# Fitting a nanobody to a helical surface of mixed polarity

A surface that mixes hydrocarbon with polar groups poses two chemical problems at once. A binder must cover the nonpolar side chains, and it must compensate the polar groups for any water it displaces. The site considered here, on pseudo histidine-containing phosphotransfer protein 2 from a flowering plant, is of this kind: its helices and loops present leucine, valine and phenylalanine among glutamines, serines and charged residues.

The target sequence is: MEYSNLRRQIIFMKKNLFDQGYLDEQFNQLEELQDESSPNFVEEVAALFFKDSSRLLTNIEQAIDKYPQDFYRLDSLVQQLKGSGSSIGALRMKNECSVFKVNCNDRNLEGCRRSLQKMKREHATLKQKLESYFQLLRQVGPRDYAVSSRK

The starting nanobody (VHH) is: AVQLQASGGGFVQPGGSLRLSCAASGFSFIIFSMGWFRQAPGKEREFVSAINLFRGTTYYADSVKGRFTISRDNSKNTVYLQMNSLRAEDTATYYCAAGNRARSVEPSEYDYWGQGTQVTVSS

Modelled complex:
Amino acid sequence: MEYSNLRRQIIFMKKNLFDQGYLDEQFNQLEELQDESSPNFVEEVAALFFKDSSRLLTNIEQAIDKYPQDFYRLDSLVQQLKGSGSSIGALRMKNECSVFKVNCNDRNLEGCRRSLQKMKREHATLKQKLESYFQLLRQVGPRDYAVSSRK
Amino acid sequence: AVQLQASGGGFVQPGGSLRLSCAASGFSFIIFSMGWFRQAPGKEREFVSAINLFRGTTYYADSVKGRFTISRDNSKNTVYLQMNSLRAEDTATYYCAAGNRARSVEPSEYDYWGQGTQVTVSS
């Protein structure tokens, strides 16, 4: 695979992630922080997000099952998930967290349950797409990784 | 659980100085900015100062420029607000906040808040 063709694939994949609403501008700001002294920064932040969001999704699910009337607990947990999503620019996740919070404010348990299922789907989809993106980045090496990420 | 612990408030005479500190703990993900807001009784919470923890860029409200200095420690988990030439209008509860935006001066851009520390400037 030619070097220039791989670079074009990376640019195209990133554009699609933004156009389809999986990422927002925060992700570009993450890539701007990455440099030769921290060459895996964005991938490491993404890994922290997926670890934290998996735990939070489990906690939300358990809280709905154990304390279905405790909407303050549910709101607090989803606020943490929203903050975690904000750190990587996970736009679809953040938007669904906001929907969940509206359902908490309305004391709408069924709305919370539906929103939880959507969050789980968006979480899984984003993970697959970012893993594919990072796999392409690894193929170009540190020099073009830094240049391509800033575009 | 994320916690922001603010300290350093107190009583001081006009023209005096105080140094506030805010320590962040419990973050399993990156925070990019920390800032200080203040609220006097019956008034809206207003922006005081913020710092980008990675770039070091600082921001100040016009009312405090030249008198207040925000800084960070090397771990990027603690910020300080050095308040010099204090005036009676600086009397307020000062709140530390943290967010994950590269630049933010609006309270709605901060998702994490501390409990506050009282600053009283009086003769």

Residues are numbered sequentially along each chain, not by an antibody convention, and the nanobody's binding loops are called CDR1, CDR2 and CDR3. All structures and binding effects here are inferred by computation rather than observed. Each variant is made from and compared with the current lead, initially the starting nanobody.

## 1. Phe29Ser

In the presence of Phe29Ser, predicted binding is enhanced. The small serine in CDR1 rests against target Gly83 and Ser84, as the aromatic ring did. Nearby, binder Ser28 gains packing and a hydrogen bond with target Gln80, and binder Ile30 reaches target Leu48, although binder Phe32 leaves target Leu33. Removing bulk may let the loop settle more comfortably. This variant becomes the current lead.

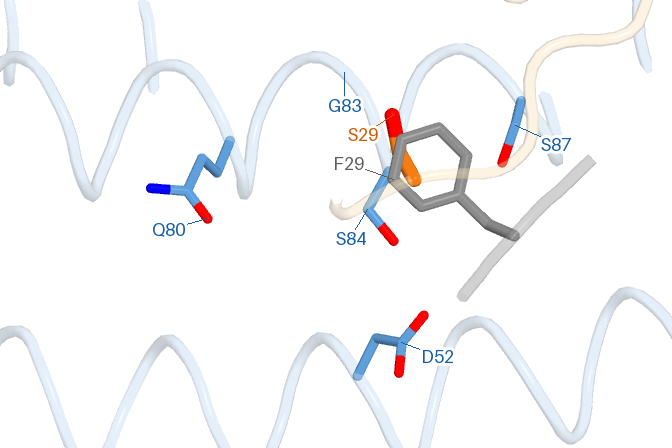
Phe29Ser, with the old side chain in gray, the new one in orange, and target residues including Gln80, Gly83 and Ser84 in blue. The close-ups each come from a single predicted structure, whose polar contacts are dashed; the text counts only contacts that most of the models share.

## 2. Arg101His

The modelled grip of the Arg101His variant loosens greatly. In the lead, this CDR3 arginine forms a salt bridge with target Asp24, lies against Gln26 and hydrogen-bonds to the Ser86 backbone, despite the nearby positive charge of target Lys94. Histidine is shorter and mostly neutral, so it probably cannot do the same work. No reliable binding arrangement emerges.

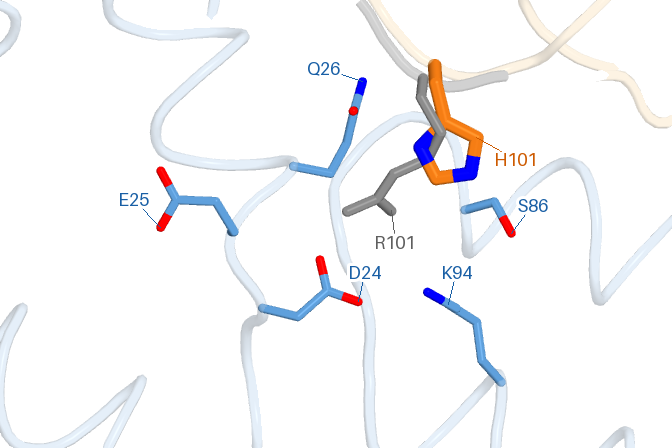
Arg101His beside target Asp24, Gln26, Ser86 and Lys94.

## 3. Ser28Leu + Ser29Asn

Given Ser28Leu + Ser29Asn, the variant is expected to fall far short of the current lead. Before replacement, binder Ser28 hydrogen-bonds to target Gln80, and binder Ser29 meets target Gly83 and Ser84. Afterward the nanobody cannot be placed with confidence. Larger side chains may crowd the loop, but the two effects cannot be separated.

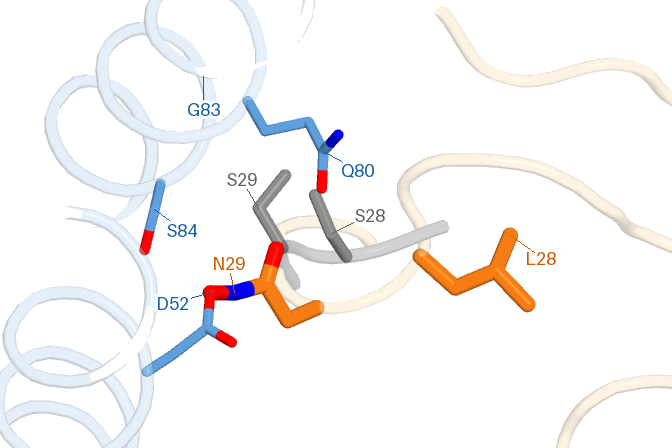
Ser28Leu + Ser29Asn near target Asp52, Gln80, Gly83 and Ser84.

## 4. Asn52Gln

With Asn52Gln, the nanobody is predicted to bind more avidly. This CDR2 side chain keeps its amide and grows by a methylene group, yet only grazes target Leu33 in either form. Binder Phe32 regains contact with that leucine, while binder Ser28 loses its packing against target Gln80. The benefit may therefore be indirect. Gln52 is carried forward.

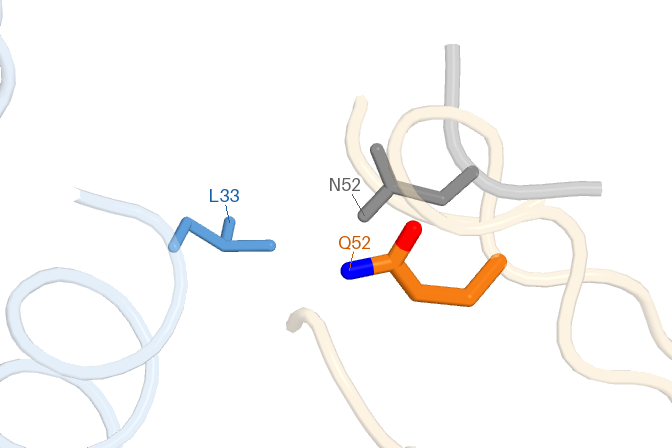
Asn52Gln next to target Leu33.

## 5. Asn100Ser

For Asn100Ser, the prediction is poorer binding. Both residues at this CDR3 position make a backbone hydrogen bond to target Gln26 and sit against Ser86 and Ser87. Serine exchanges packing on target Gly83 for a hydrogen bond to its backbone, which suggests that asparagine's fuller fit is worth more than the added bond.

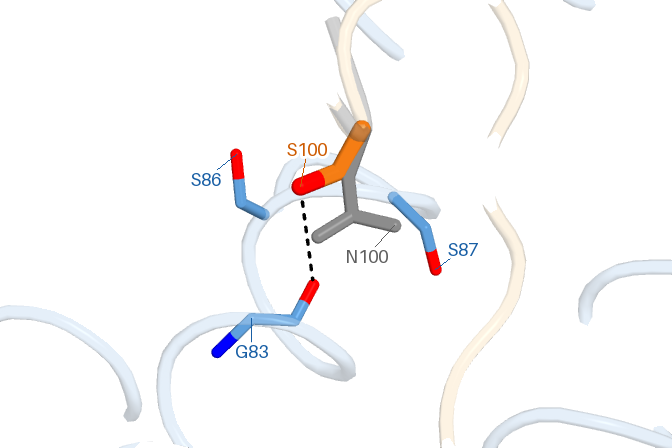
Asn100Ser with target Gly83, Ser86 and Ser87.

## 6. Phe54Val + Arg101Asn

With Phe54Val + Arg101Asn in place, computed binding is much weaker than for the current lead, and no dependable complex results. Valine offers less surface than the CDR2 phenylalanine that covers target Leu33 and Phe41. Neutral asparagine cannot reproduce arginine's salt bridge to target Asp24. Either change, or both, could be responsible.

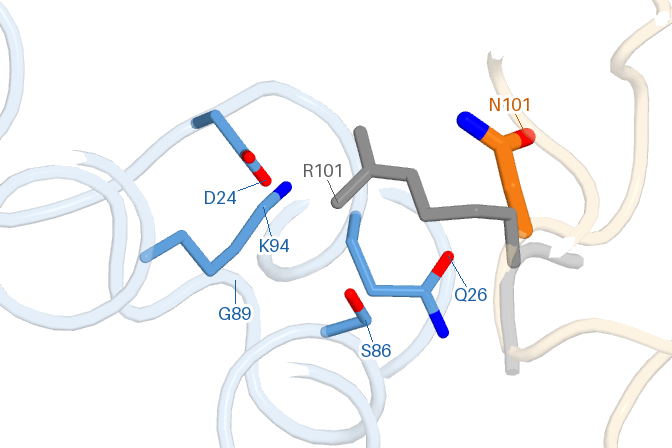
The Arg101Asn replacement of this pair, near target Asp24, Gln26, Ser86 and Lys94.

## 7. Tyr112Asp

In the presence of Tyr112Asp, predicted binding is sharply diminished. The CDR3 tyrosine only brushes target Gly83, so its direct contact does not explain why the variant lacks a credible placement. The ring may support the loop's shape in a way that a small, charged side chain cannot.

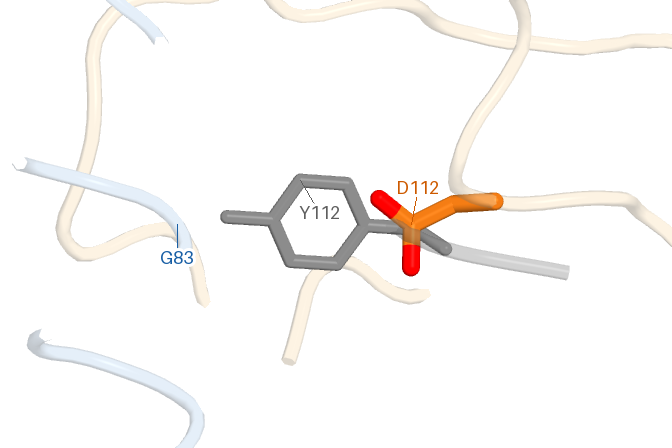
Tyr112Asp near target Gly83.

## 8. Arg55Val + Asn100Asp

The computed grip of the Arg55Val + Asn100Asp variant loosens markedly. In the lead, binder Arg55 leans on target Leu33, and binder Asn100 fits against target Gly83, Ser86 and Ser87. The variant's position is uncertain. Burying aspartate's charge could be costly, as could shortening residue 55, but neither replacement is tested alone.

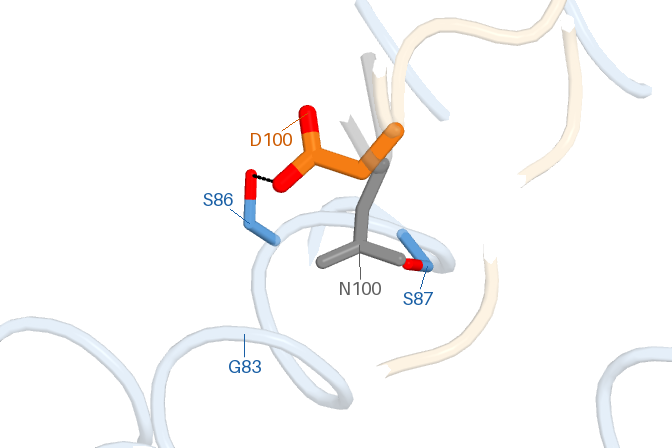
The Asn100Asp replacement of this pair, with target Gly83, Ser86 and Ser87.

## 9. Ile30Leu

Given Ile30Leu, the variant is expected to bind less well than the current lead. Both isomers touch target Val45 from CDR1, so the contacts leave the difference unexplained. Moving the side-chain branch away from the backbone may subtly alter the fit.

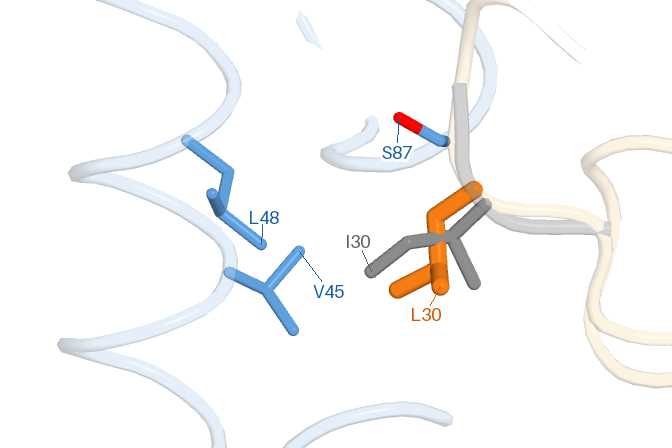
Ile30Leu among target Val45, Leu48 and Ser87.

## 10. Arg101Leu

With Arg101Leu, the nanobody is predicted to bind less avidly. Leucine preserves packing against target Gln26 but gives up the Asp24 salt bridge and the hydrogen bond to the Ser86 backbone. Those interactions apparently outweigh any relief of repulsion from target Lys94. The penalty is smaller than with histidine, perhaps because leucine better imitates arginine's hydrocarbon stem.

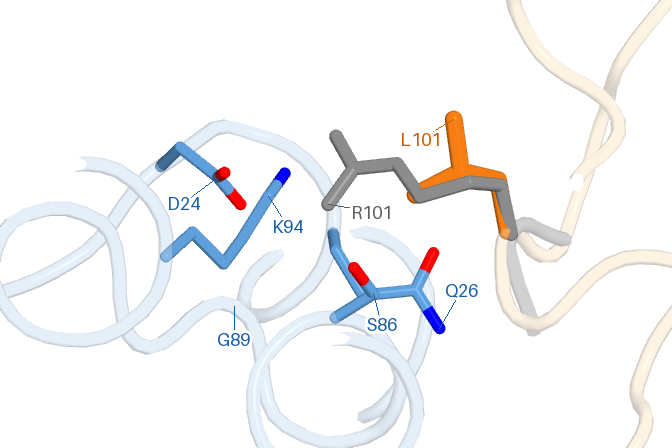
Arg101Leu beside target Asp24, Gln26, Ser86 and Lys94.

## 11. Arg103Ile

For Arg103Ile, the forecast is far poorer binding. The CDR3 arginine lies against target Gln29, whereas the isoleucine variant has no well-defined bound position. A branched, nonpolar residue may suit this polar neighbor or the loop poorly, though that contact alone hardly explains so large a loss.

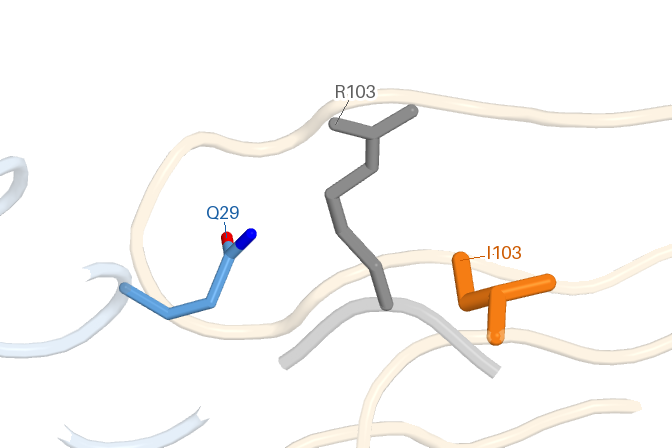
Arg103Ile next to target Gln29.

## 12. Ser28Gly

With Ser28Gly in place, modelled binding is weaker than for the current lead. Here serine only grazes target Asp52, while glycine skims target Asp52, Arg55, Leu56, Gln80, Gly83 and Ser84 without engaging any firmly. Glycine's flexibility may make CDR1 more costly to order.

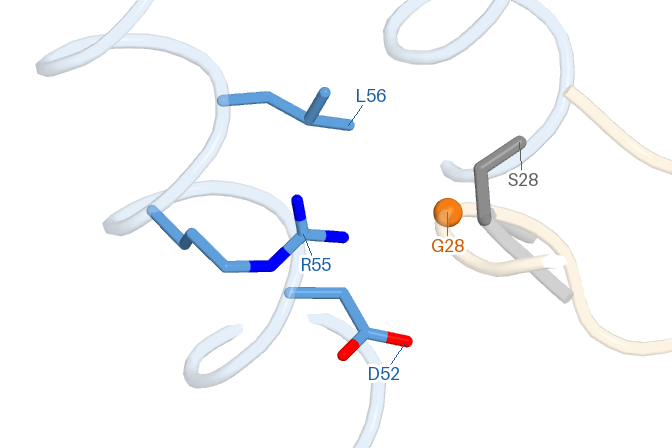
Ser28Gly, with the old binder laid onto the new pose, near target Asp52, Arg55 and Leu56.

## 13. Ser28Thr + Arg101Leu

In the presence of Ser28Thr + Arg101Leu, predicted binding is diminished. Threonine, like serine, has only marginal contact with target Asp52. Leucine rests on target Gln26 and Ser86 but lacks arginine's salt bridge and hydrogen bond. Since Arg101Leu is unfavorable by itself, it plausibly accounts for the decline.

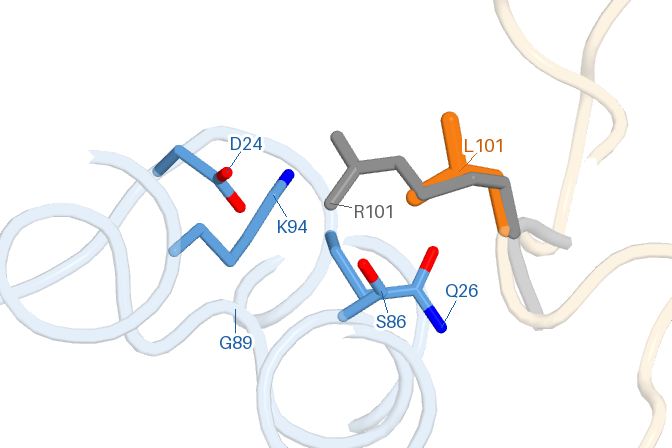
The Arg101Leu replacement of this pair, near target Asp24, Gln26, Ser86 and Lys94.

## 14. Phe54Arg + Ala102Val

The modelled grip of the Phe54Arg + Ala102Val variant tightens. Arginine retains phenylalanine's packing on target Leu33 and Phe41 and adds a hydrogen bond to Ser38. Valine keeps alanine's backbone hydrogen bond to target Gln26 and its contact with Gln29, and extends the packing to Gln26 and Leu33.

Meanwhile, binder Ser29 loses contact with target Ser84, and binder Phe32 with target Leu33. The gains seem to outweigh these losses, though neither replacement can be credited alone. Both enter the current lead.

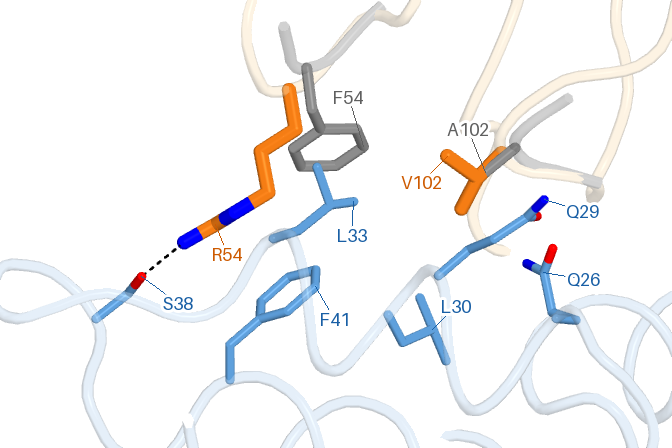
Phe54Arg + Ala102Val with target Gln26, Gln29, Leu33, Ser38 and Phe41.

## 15. Ser28Thr

Given Ser28Thr, the variant is expected to roughly equal the current lead in binding. Serine now has no persistent target contact, and threonine merely brushes target Asp52 and Gln80. An extra methyl group seems tolerable at this edge of the interface. The lead keeps Ser28.

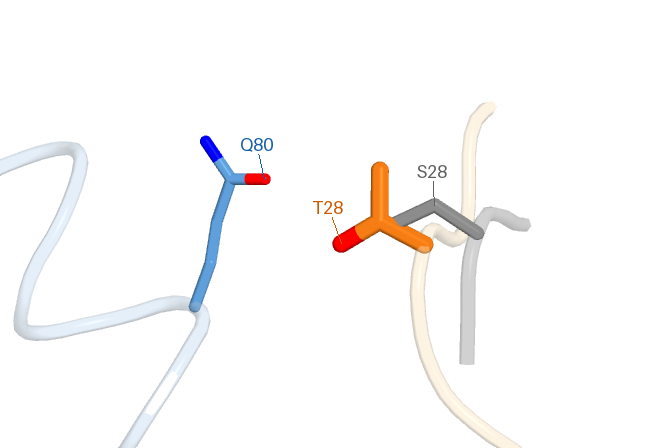
Ser28Thr near target Gln80.

## 16. Gln52Leu

With Gln52Leu, the nanobody is predicted to bind less avidly. In the current lead, glutamine has come to rest against target Leu33, which leucine scarcely reaches. Greater hydrophobicity is apparently no help when the side chain's shape does not bring it to its partner.

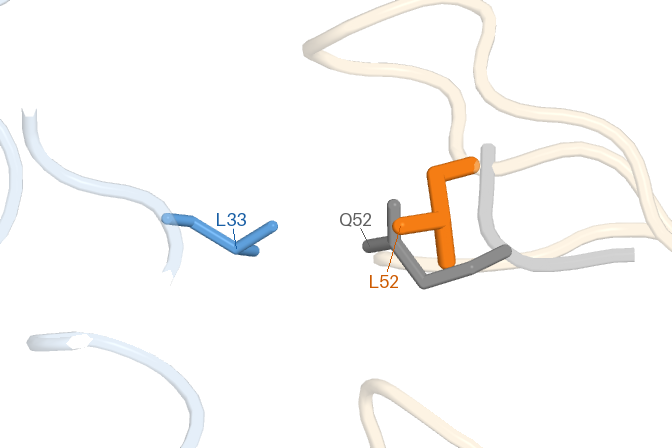
Gln52Leu next to target Leu33.

## 17. Phe32Ile

For Phe32Ile, the computed verdict is much weaker binding. The CDR1 ring covers a nonpolar patch formed by target Leu30, Phe41 and Val45. Isoleucine makes only glancing contact with target Gln26 and Leu30, and binder Arg54 also loses its packing on target Leu33. The patch probably needs the reach and breadth of the ring.

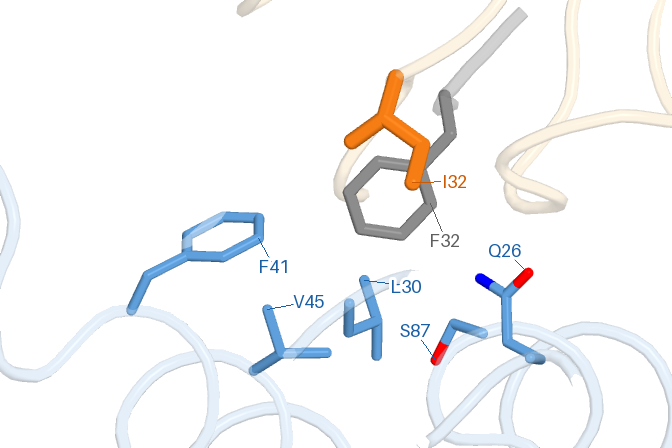
Phe32Ile among target Gln26, Leu30, Phe41, Val45 and Ser87.

## 18. Asp111Gly

With Asp111Gly in place, predicted binding is stronger than for the current lead. The CDR3 aspartate lightly touches target Gln79, and glycine makes no lasting contact, so direct interactions do not explain the gain. Removing a charge or freeing the backbone may help the loop settle. The replacement is kept.

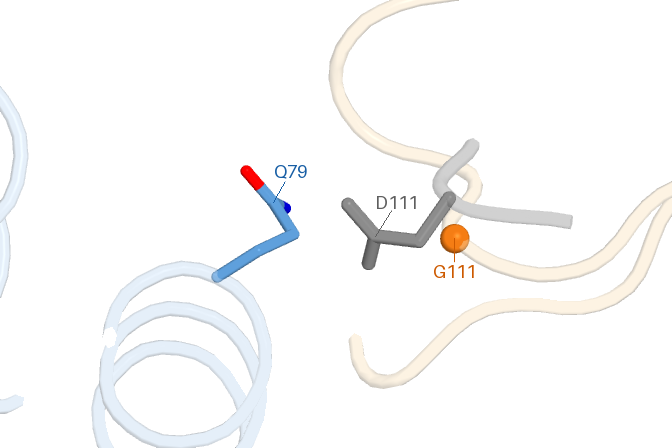
Asp111Gly near target Gln79.

## The resulting nanobody

The best design overall combines Phe29Ser + Asn52Gln + Phe54Arg + Ala102Val + Asp111Gly. It is predicted to bind far better than the starting nanobody, although its modelled interface carries only moderate confidence.

Its sequence is: AVQLQASGGGFVQPGGSLRLSCAASGFSSIIFSMGWFRQAPGKEREFVSAIQLRRGTTYYADSVKGRFTISRDNSKNTVYLQMNSLRAEDTATYYCAAGNRVRSVEPSEYGYWGQGTQVTVSS

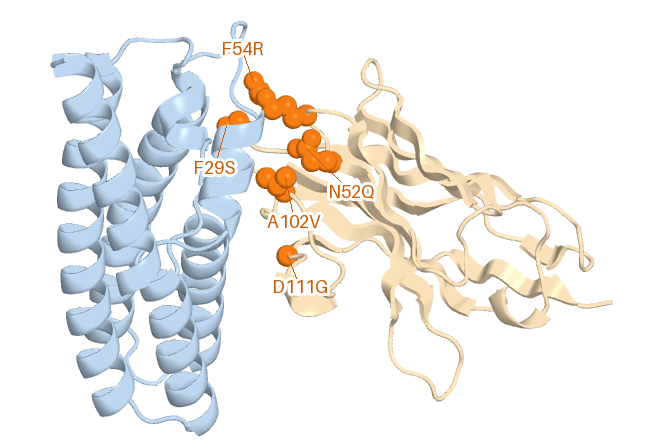
The whole final complex, with the target in pale blue, the binder in pale orange, and side chains that differ from the start as orange spheres.

## What this target asks of a binder

On the nonpolar part of the site, the predictions favor an aromatic ring at binder position 32, covering target Leu30, Phe41 and Val45. Around target Leu33 they favor long side chains with polar ends, as in binder Gln52 and Arg54, the latter supported only together with Val102. Binder Arg55, never replaced alone, follows the same pattern in the final model: it lies on target Leu33, hydrogen-bonds to the backbone of Glu32 and Leu33, and forms a salt bridge with Asp35.

On the polar part, the predictions favor binder Asn100 against target Gly83, Ser86 and Ser87, and a long, positive side chain at binder position 101 to reach target Asp24 and Ser86. They also prefer serine to phenylalanine at binder position 29, isoleucine to leucine at 30, and glycine to aspartate at 111. Position 28 accepts serine or threonine but fares worse with glycine.

The changes to avoid, by these predictions, are shrinking binder Phe32 or Asn100, removing the charge of Arg101, placing branched hydrocarbons at 52 or 103, and exchanging Tyr112 for aspartate, however little that ring touches the target.